# Reading a nanobody interface with a bacterial phosphatidylinositol kinase

The binder covers a short helix and nearby loops on a bacterial phosphatidylinositol kinase, possibly one domain of the full protein. The helix offers nonpolar side chains, while the loops carry several acidic ones. All structures and effects described here come from prediction and may not reflect real binding.

Target sequence: MRSARILNHGQVAGLLEELLDGTFRFSYDPMYLASDKPPISLTLPKSEGPFVAPTLFPYFFGLLSEGSARELQVQTLNIDEDDTFGLLVATGEDTVGSVSIERLT

Starting nanobody sequence: EVQLVESGGGLVQAGESLRLSCAASGSTSDIIVMGWYRQPPGKQREGVAAITSDGDADYAESVKGRFAISKANAKNTVYLQMNSLRPEDTAVYYCKVTTRDGQYWGQGTQVTVSS

Structure prediction before any mutation:
């Protein structure tokens, strides 16, 4: 099981988890959920329960590097090209927009 | 529509404890998260703690380890246990409830911590 903290404008927004069976779970942080801040994506509306999916959520998948940048990450960081969680964390330092990713486990 | 009734505030000495309560009534089946905010004298209102209807909780850094939020589902009531109180915790404490349809605030309860 691997997990990462998702931040929006430096504030903790939620927790992304890859479970042992390879499914993904995303939960908003309670303080973020209680705030007036917008959801991180229209496809991940603010709600009390976790989102669960068999593959990385489209919003996060869209943050991954593509083309030659992704090939470089696979080569230099020794990350399987199918390891979308690993690629997401590797991309976290060079995020586009307000969202950043902090690996926890 | 949700109505909130806060209680449990008061004057205490530094190092003592208080427990705040907030009972929600009305259209409570749509509650997503309940929480506590506070407004210190002369400062802006700030978040203290929140708990989801599923029981997941988080806290402002300044109160972690000292405050505990909990809920009683059968009563739609949220509690804030405040331990090891400091003069800096002096504030008006507000209950806030977020539903699918809107956000609701209590009228506030004063907490004063004297040295």
């Amino acid at each position: 099981m691997r997990s990462a903290r998702i931040l929006n404008h430096g504030q903790v927004a939620g927790l992304l988890e890859e479970l042992l069976d390879g499914t993904f779970r995303f939960s908003y942080d309670p303080m973020y959920l209680a705030s007036d801040k917008p959801p991180i994506s229209l496809t991940l509306p603010k709600s009390e329960g976790p989102f669960v999916a068999p593959t990385l959520f489209p919003y996060f998948f869209g943050l991954l590097s593509e083309g030659s940048a992704r090939e470089l990450q696979v080569q230099t960081l020794n990350i399987d090209e199918d390891d979308t969680f690993g690629l997401l964390v590797a991309t976290g330092e060079d995020t586009v927009g307000s969202v950043s990713i902090e690996r926890l486990t | 529509e949700v109505q909130l009734v806060e209680s449990g505030g008061g004057l205490v000495q530094a190092g003592e404890s208080l427990r705040l309560s907030c009972a929600a009534s009305g259209s409570t089946s749509d509650i997503i998260v309940m929480g506590w905010y506070r407004q210190p004298p002369g400062k802006q209102r700030e978040g203290v703690a929140a708990i989801t209807s599923d029981g997941d909780a988080d806290y402002a850094e300044s109160v972690k380890g000292r405050f505990a939020i909990s809920k009683a589902n059968a009563k739609n009531t949220v509690y804030l246990q405040m331990n090891s109180l400091r003069p800096e915790d002096t504030a008006v404490y507000y209950c806030k409830v977020t539903t699918r349809d809107g956000q609701y605030w209590g009228q506030g309860t004063q907490v004063t911590v004297s040295s």

Numbering is sequential along each chain and follows no antibody scheme. Each round changes the nanobody and compares it with the parent sequence, the best design up to that point.

## Round 1: D56W

D56, in the binder's CDR2 loop, rests against target P30. What would you expect if D56W were applied?

Expect stronger binding, probably. W56 spreads across target S27, Y28, D29 and P30, while binder R100 gains a hydrogen bond to the backbone of target S47. The broad ring plausibly buries more surface, and it removes a negative charge near an acidic loop. This variant becomes the parent sequence.

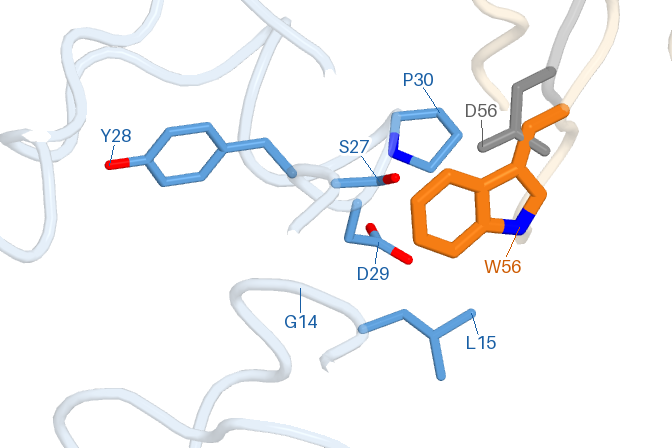
D56W near target S27, Y28, D29 and P30, with the old side chain gray, the new one orange and target residues blue. Throughout, dashed lines are the polar contacts of just the one model drawn; a bond that most other predictions lack is treated as absent in the text.

## Round 2: I51P and A57D

In CDR2, I51 and A57 only graze target P30. Does combining I51P with A57D reduce predicted binding?

Yes, sharply, and no reliable pose emerges. Proline may distort the strand entering CDR2, or aspartate may be unwelcome near the acidic surface. The parent sequence stays.

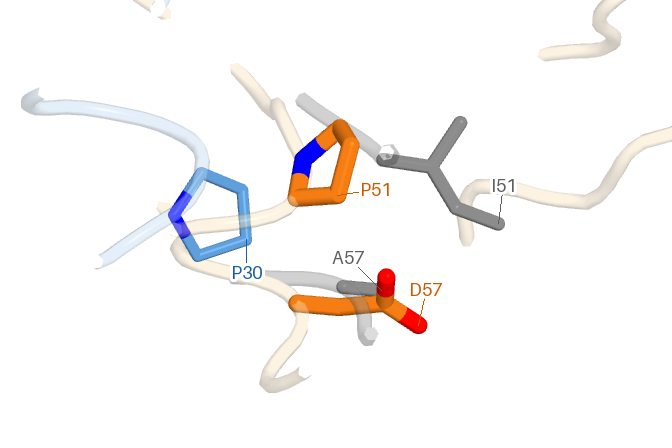
I51P and A57D near target P30, with the variant laid onto the parent's pose.

## Round 3: D54L and D58S

In CDR2, D54 brushes target P50. D58 lies against target D29, P30 and M31, close to the like charge of D29. Is the D54L, D58S variant predicted to strengthen or weaken binding?

It is predicted to strengthen it. L54 leans on target E48, and S58 keeps the P30 contact while hydrogen bonding to D29 and the M31 backbone. Shedding negative charge may help, though neither change can claim the credit alone. Both are carried forward.

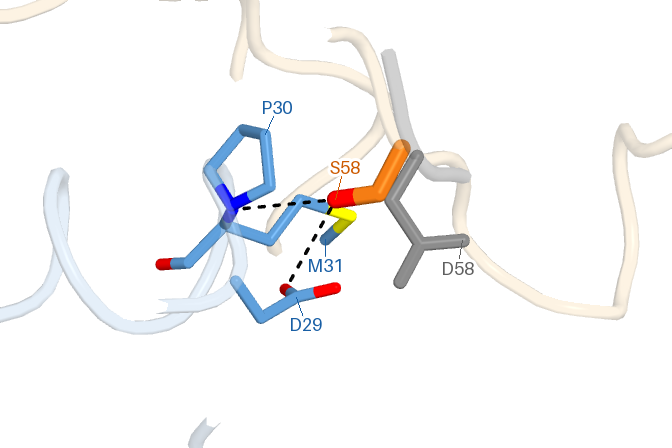
D58S beside target D29, P30 and M31.

## Round 4: I51N and T52W

In CDR2, I51 skims target P30 and T52 sits against it. What would you expect from I51N with T52W?

Expect much weaker binding. The nanobody takes a different pose, where W52 reaches target L15 and S27 through P30, hydrogen bonding to D29, and N51 has no consistent partner. Tryptophan may not fit the original arrangement, or asparagine may unsettle the loop. Neither is kept.

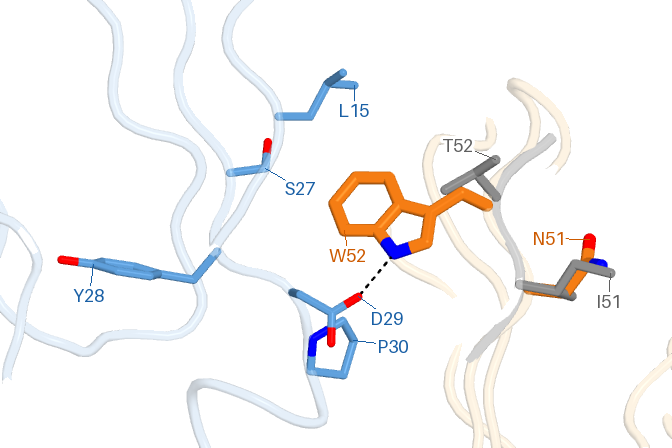
T52W and I51N near target L15 and S27 through P30, with the old binder laid onto the new pose.

## Round 5: I32L, T52S, W56R and S58F

I32, in CDR1, contacts target L33, S47 and E48. T52, W56 and S58 surround target P30, with S58 hydrogen bonding to D29 and M31. Do I32L, T52S, W56R and S58F together reduce predicted binding?

Yes, greatly, leaving no trustworthy pose. Much of the surface around P30 is reshaped at once, so no single cause can be identified. The parent sequence stands.

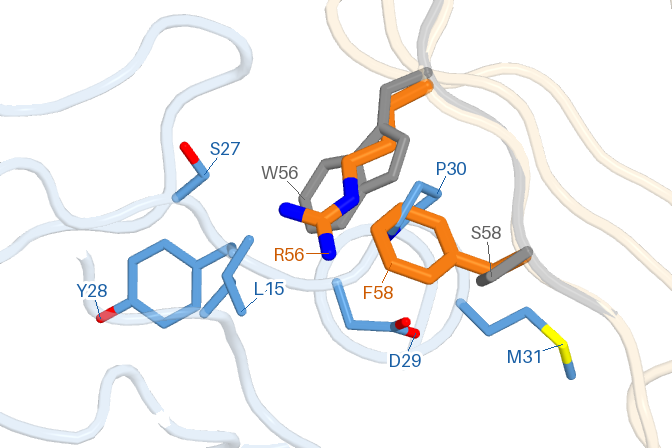
W56R and S58F near target S27 through M31, with the variant laid onto the parent's pose.

## Round 6: D30G, W56V, A57T and T98V

Binder D30, in CDR1, has no regular target contact. W56 covers target S27 through P30, A57 grazes P30, and T98 in CDR3 brushes target L33 and A34. Are D30G, W56V, A57T and T98V together predicted to strengthen or weaken binding?

They are predicted to strengthen it. V98 settles against A34 and V56 retains only P30, while T57 and G30 still make little or no contact. A nonpolar partner for A34 or the loss of another acid could explain the gain. Tryptophan's broad reach appears dispensable in this combination, which becomes the parent sequence.

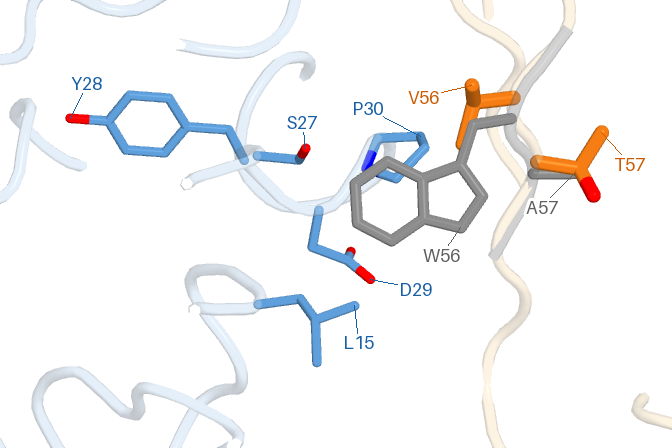
W56V and A57T near target S27, Y28, D29 and P30.

## Round 7: T57A and S58D

T57 lightly touches target P30, and S58 hydrogen bonds to target D29 and the M31 backbone. What would you expect if T57A and S58D restored the starting residues?

Expect roughly unchanged binding. D58 loses those hydrogen bonds and again lies against P30 and the like-charged D29, while A57 remains marginal. The contacts do not explain this tolerance, which cautions against crediting serine for round 3. The parent sequence stays.

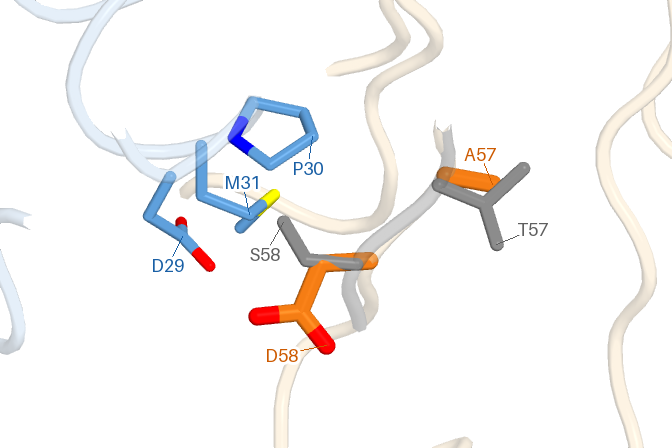
S58D and T57A beside target D29, P30 and M31.

## Round 8: Q103K

Q103, in CDR3, hydrogen bonds to target D36. Does Q103K reduce predicted binding?

No, predicted binding holds. K103 forms a salt bridge with D36, but binder K96 already pairs with that acid, so another positive charge may add little. The change is not kept.

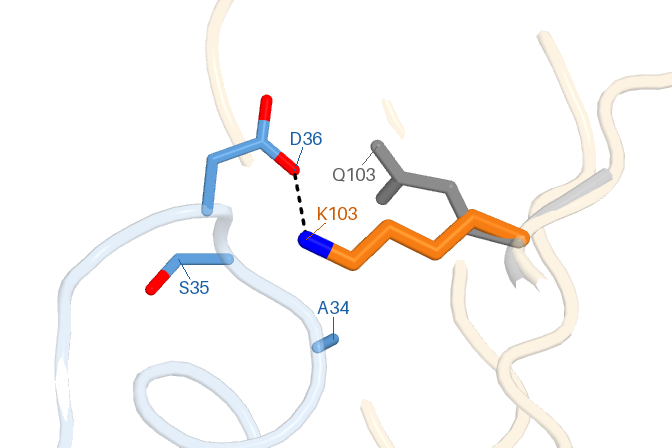
Q103K near target A34, S35 and D36.

## Round 9: A50V, T52F, S53G and R100H

In CDR2, A50 nestles against target P30 and M31, T52 meets P30, and S53 grazes target E48. R100, in CDR3, forms a salt bridge with E48. Are A50V, T52F, S53G and R100H together predicted to strengthen or weaken binding?

They are predicted to weaken it severely, with no dependable pose. Larger residues may crowd the helix, and mostly neutral histidine is a poor replacement for arginine's charge. All are dropped.

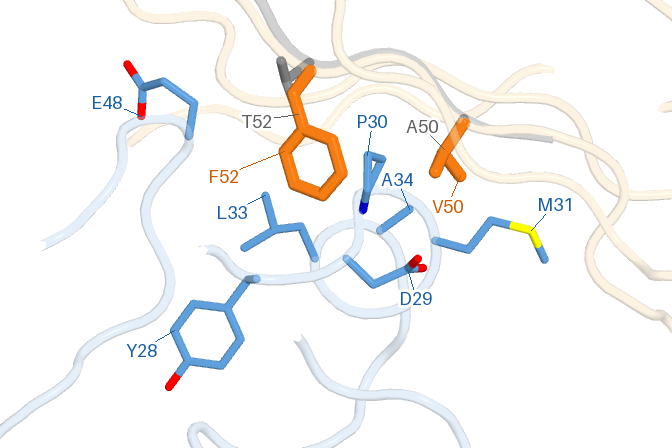
T52F and A50V near target P30, M31 and E48, with the variant laid onto the parent's pose.

## Round 10: Q103S

The parent sequence still has Q103 hydrogen bonded to target D36. What would you expect from Q103S?

Expect about the same binding. The shorter serine hardly reaches D36. Together with round 8, this suggests that the contact from position 103 contributes little. Glutamine stays.

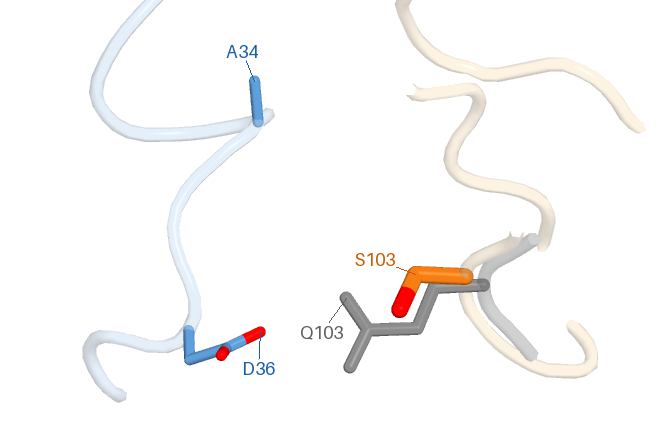
Q103S near target A34 and D36.

## Round 11: S58F

S58 touches target P30 and hydrogen bonds to D29 and the M31 backbone. Does S58F reduce predicted binding?

Yes, drastically, and the nanobody finds no convincing pose. Aspartate was tolerated without those hydrogen bonds in round 7, so the ring's bulk is the likelier problem. This change alone could also account for round 5. Serine stays.

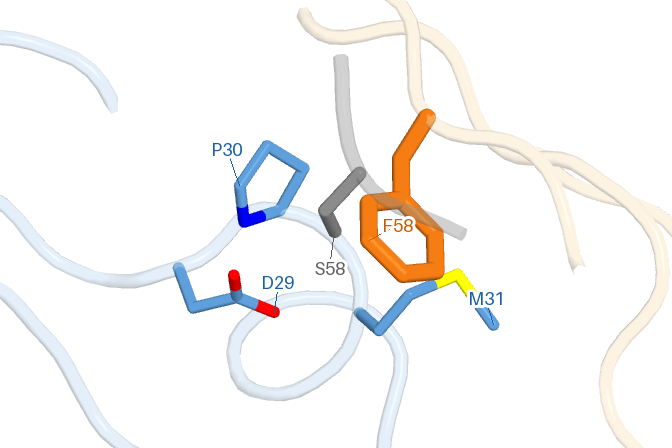
S58F beside target D29, P30 and M31.

## Round 12: A50Q and I51L

A50 fits against target P30 and M31, while I51 only skims P30. Is the A50Q, I51L variant predicted to strengthen or weaken binding?

It is predicted to weaken it greatly, and no pose is reliable. Glutamine probably needs more room than the helix allows, although leucine could also disturb the loop's support. Neither is kept.

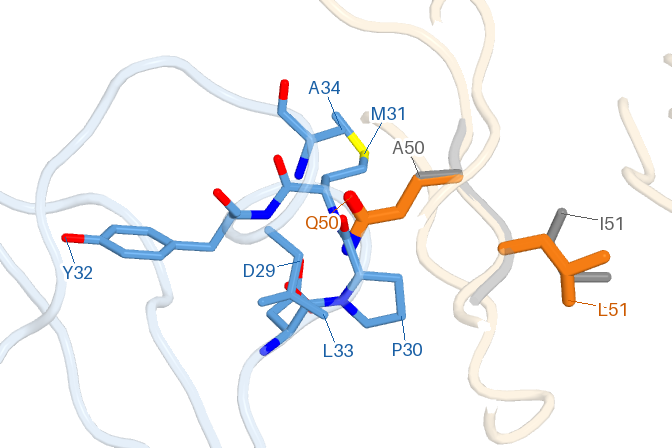
A50Q and I51L near target P30 and M31, with the variant laid onto the parent's pose.

## Round 13: I32N

In the parent sequence, I32 lies against target E48. What would you expect from I32N?

Expect weaker binding, likely. N32 makes only faint contact with E48, and binder R100 loses its salt bridge to that residue. New hydrogen bonds from binder S53 to E48 apparently do not compensate. Isoleucine may hold the glutamate where arginine can reach it, and it stays.

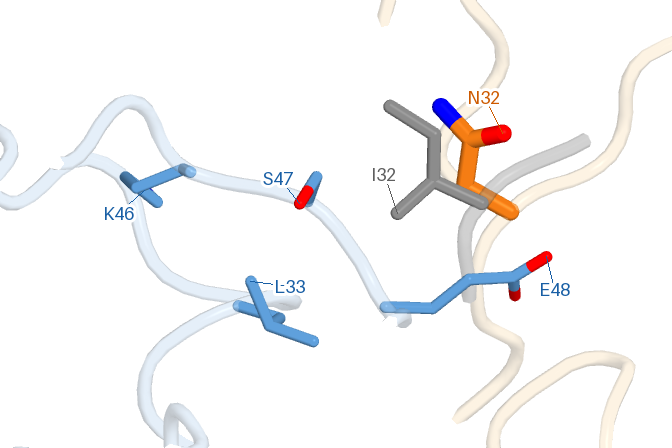
I32N near target L33, K46, S47 and E48.

## Round 14: S53K and K96Y

S53 brushes target E48. K96, in CDR3, forms a salt bridge with target D36 and a hydrogen bond to the A34 backbone. Do S53K and K96Y reduce predicted binding?

Yes, by a wide margin. Y96 touches A34 and keeps the hydrogen bond but loses the salt bridge, and K53 finds no lasting partner. Binder I32 and L54 also lose E48, and V98 loses A34. The missing charge pair is a plausible cause, though it is not isolated. Both changes are dropped.

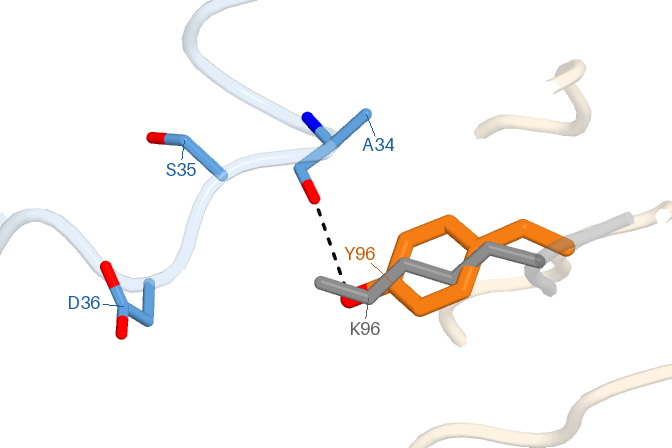
K96Y near target A34, S35 and D36.

## Round 15: T52S, T57V, Y59F and V98E

T52 rests against target P30 and V98 against target A34. In CDR2, T57 and Y59 graze target P30 and M31, respectively. Are T52S, T57V, Y59F and V98E together predicted to strengthen or weaken binding?

They are predicted to weaken it substantially. S52 and E98 touch the target only lightly, and V57 and F59 remain peripheral. Looser contact with the helix and an added acid are both plausible causes, despite a new hydrogen bond from binder S53 to target E48. The parent sequence stands.

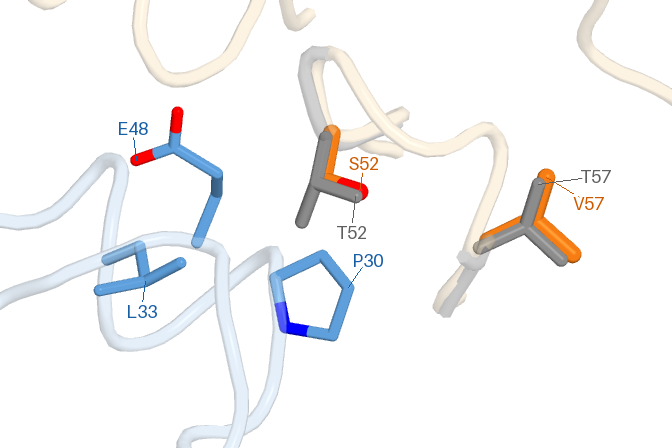
T52S and T57V near target P30, L33 and E48.

## Round 16: V33W, A50Y, T57M and R100K

V33, in CDR1, contacts target P30, L33 and A34. A50 meets target P30 and M31, T57 skims P30, and R100 pairs with target E48. What would you expect from V33W, A50Y, T57M and R100K together?

Expect far weaker binding, with no credible pose. Aromatic rings at 33 and 50 probably take up space the helix needs, though the other changes may contribute. None is kept.

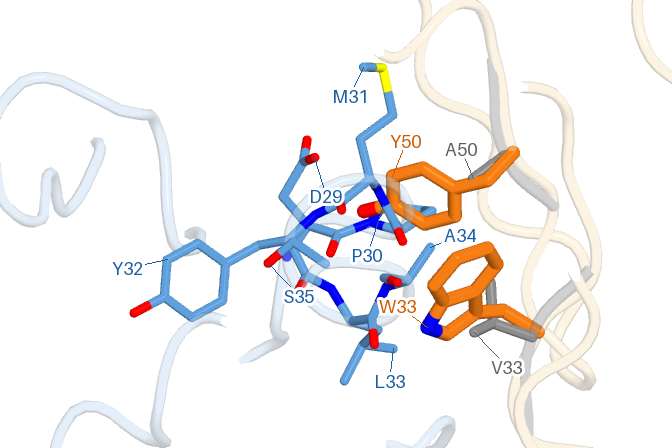
A50Y and V33W near target D29 through S35, with the variant laid onto the parent's pose.

## Round 17: A50N and T52R

A50 and T52 both sit against target P30, and A50 also meets M31. Do A50N and T52R reduce predicted binding?

Yes, heavily, and no reliable pose appears. Although arginine could complement the acidic loops, these larger polar residues probably fit poorly against the nonpolar helix. The parent sequence stays.

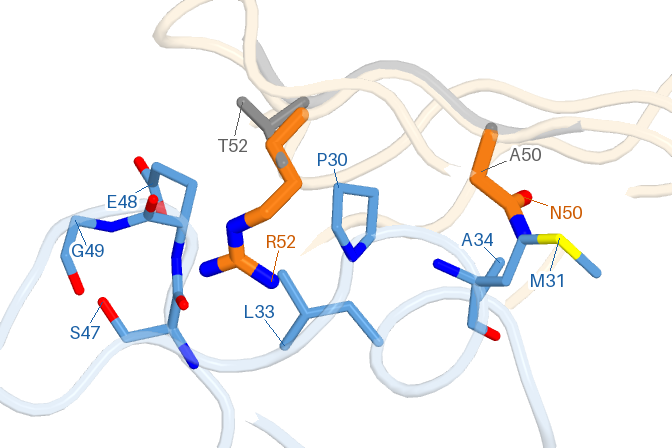
T52R and A50N near target P30, M31 and E48, with the variant laid onto the parent's pose.

## What this target wants from a binder

The best design comes from round 6 and carries D30G, D54L, D56V, A57T, D58S and T98V. It has a confidently modelled interface and is predicted to bind far better than the starting nanobody.

Final sequence: EVQLVESGGGLVQAGESLRLSCAASGSTSGIIVMGWYRQPPGKQREGVAAITSLGVTSYAESVKGRFAISKANAKNTVYLQMNSLRPEDTAVYYCKVVTRDGQYWGQGTQVTVSS

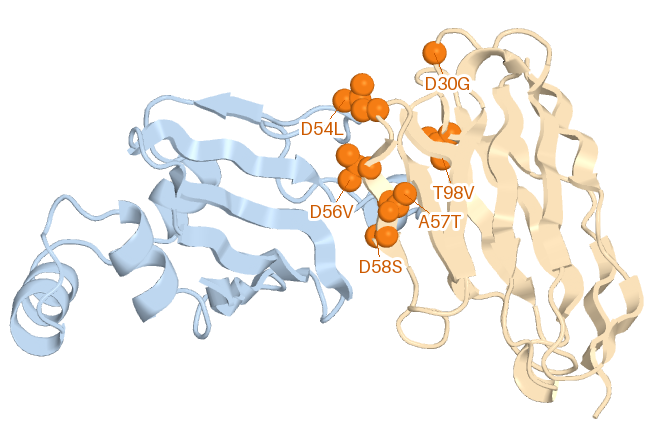
The final complex, with the target pale blue, the binder pale orange and side chains that differ from the start shown as orange spheres.

The predictions favor compact, mostly nonpolar side chains around the target's P30 to A34 helix, supplied by binder V33, A50, T52, V56 and V98. Every variant altering position 50, 51 or 52 fares far worse, although none of those changes is tested alone. Position 56 accommodates tryptophan or valine, while position 58 accepts serine or aspartate but not phenylalanine.

Beside the helix, the favored design pairs positive charges with the target's acids: K96 with D36, and R100 with E48. Nonpolar I32 and L54 also flank E48, and K96 and framework Y37 hydrogen bond to the target's A34 backbone. Position 103 is permissive, with no clear predicted gain from another salt bridge.

Overall, the predictions favor fewer acidic residues on the binder and a close fit to the helix. They argue against bulk at 58, probably also at 33, 50 and 52, against a polar asparagine at 32, and against giving up the salt bridges from K96 and R100.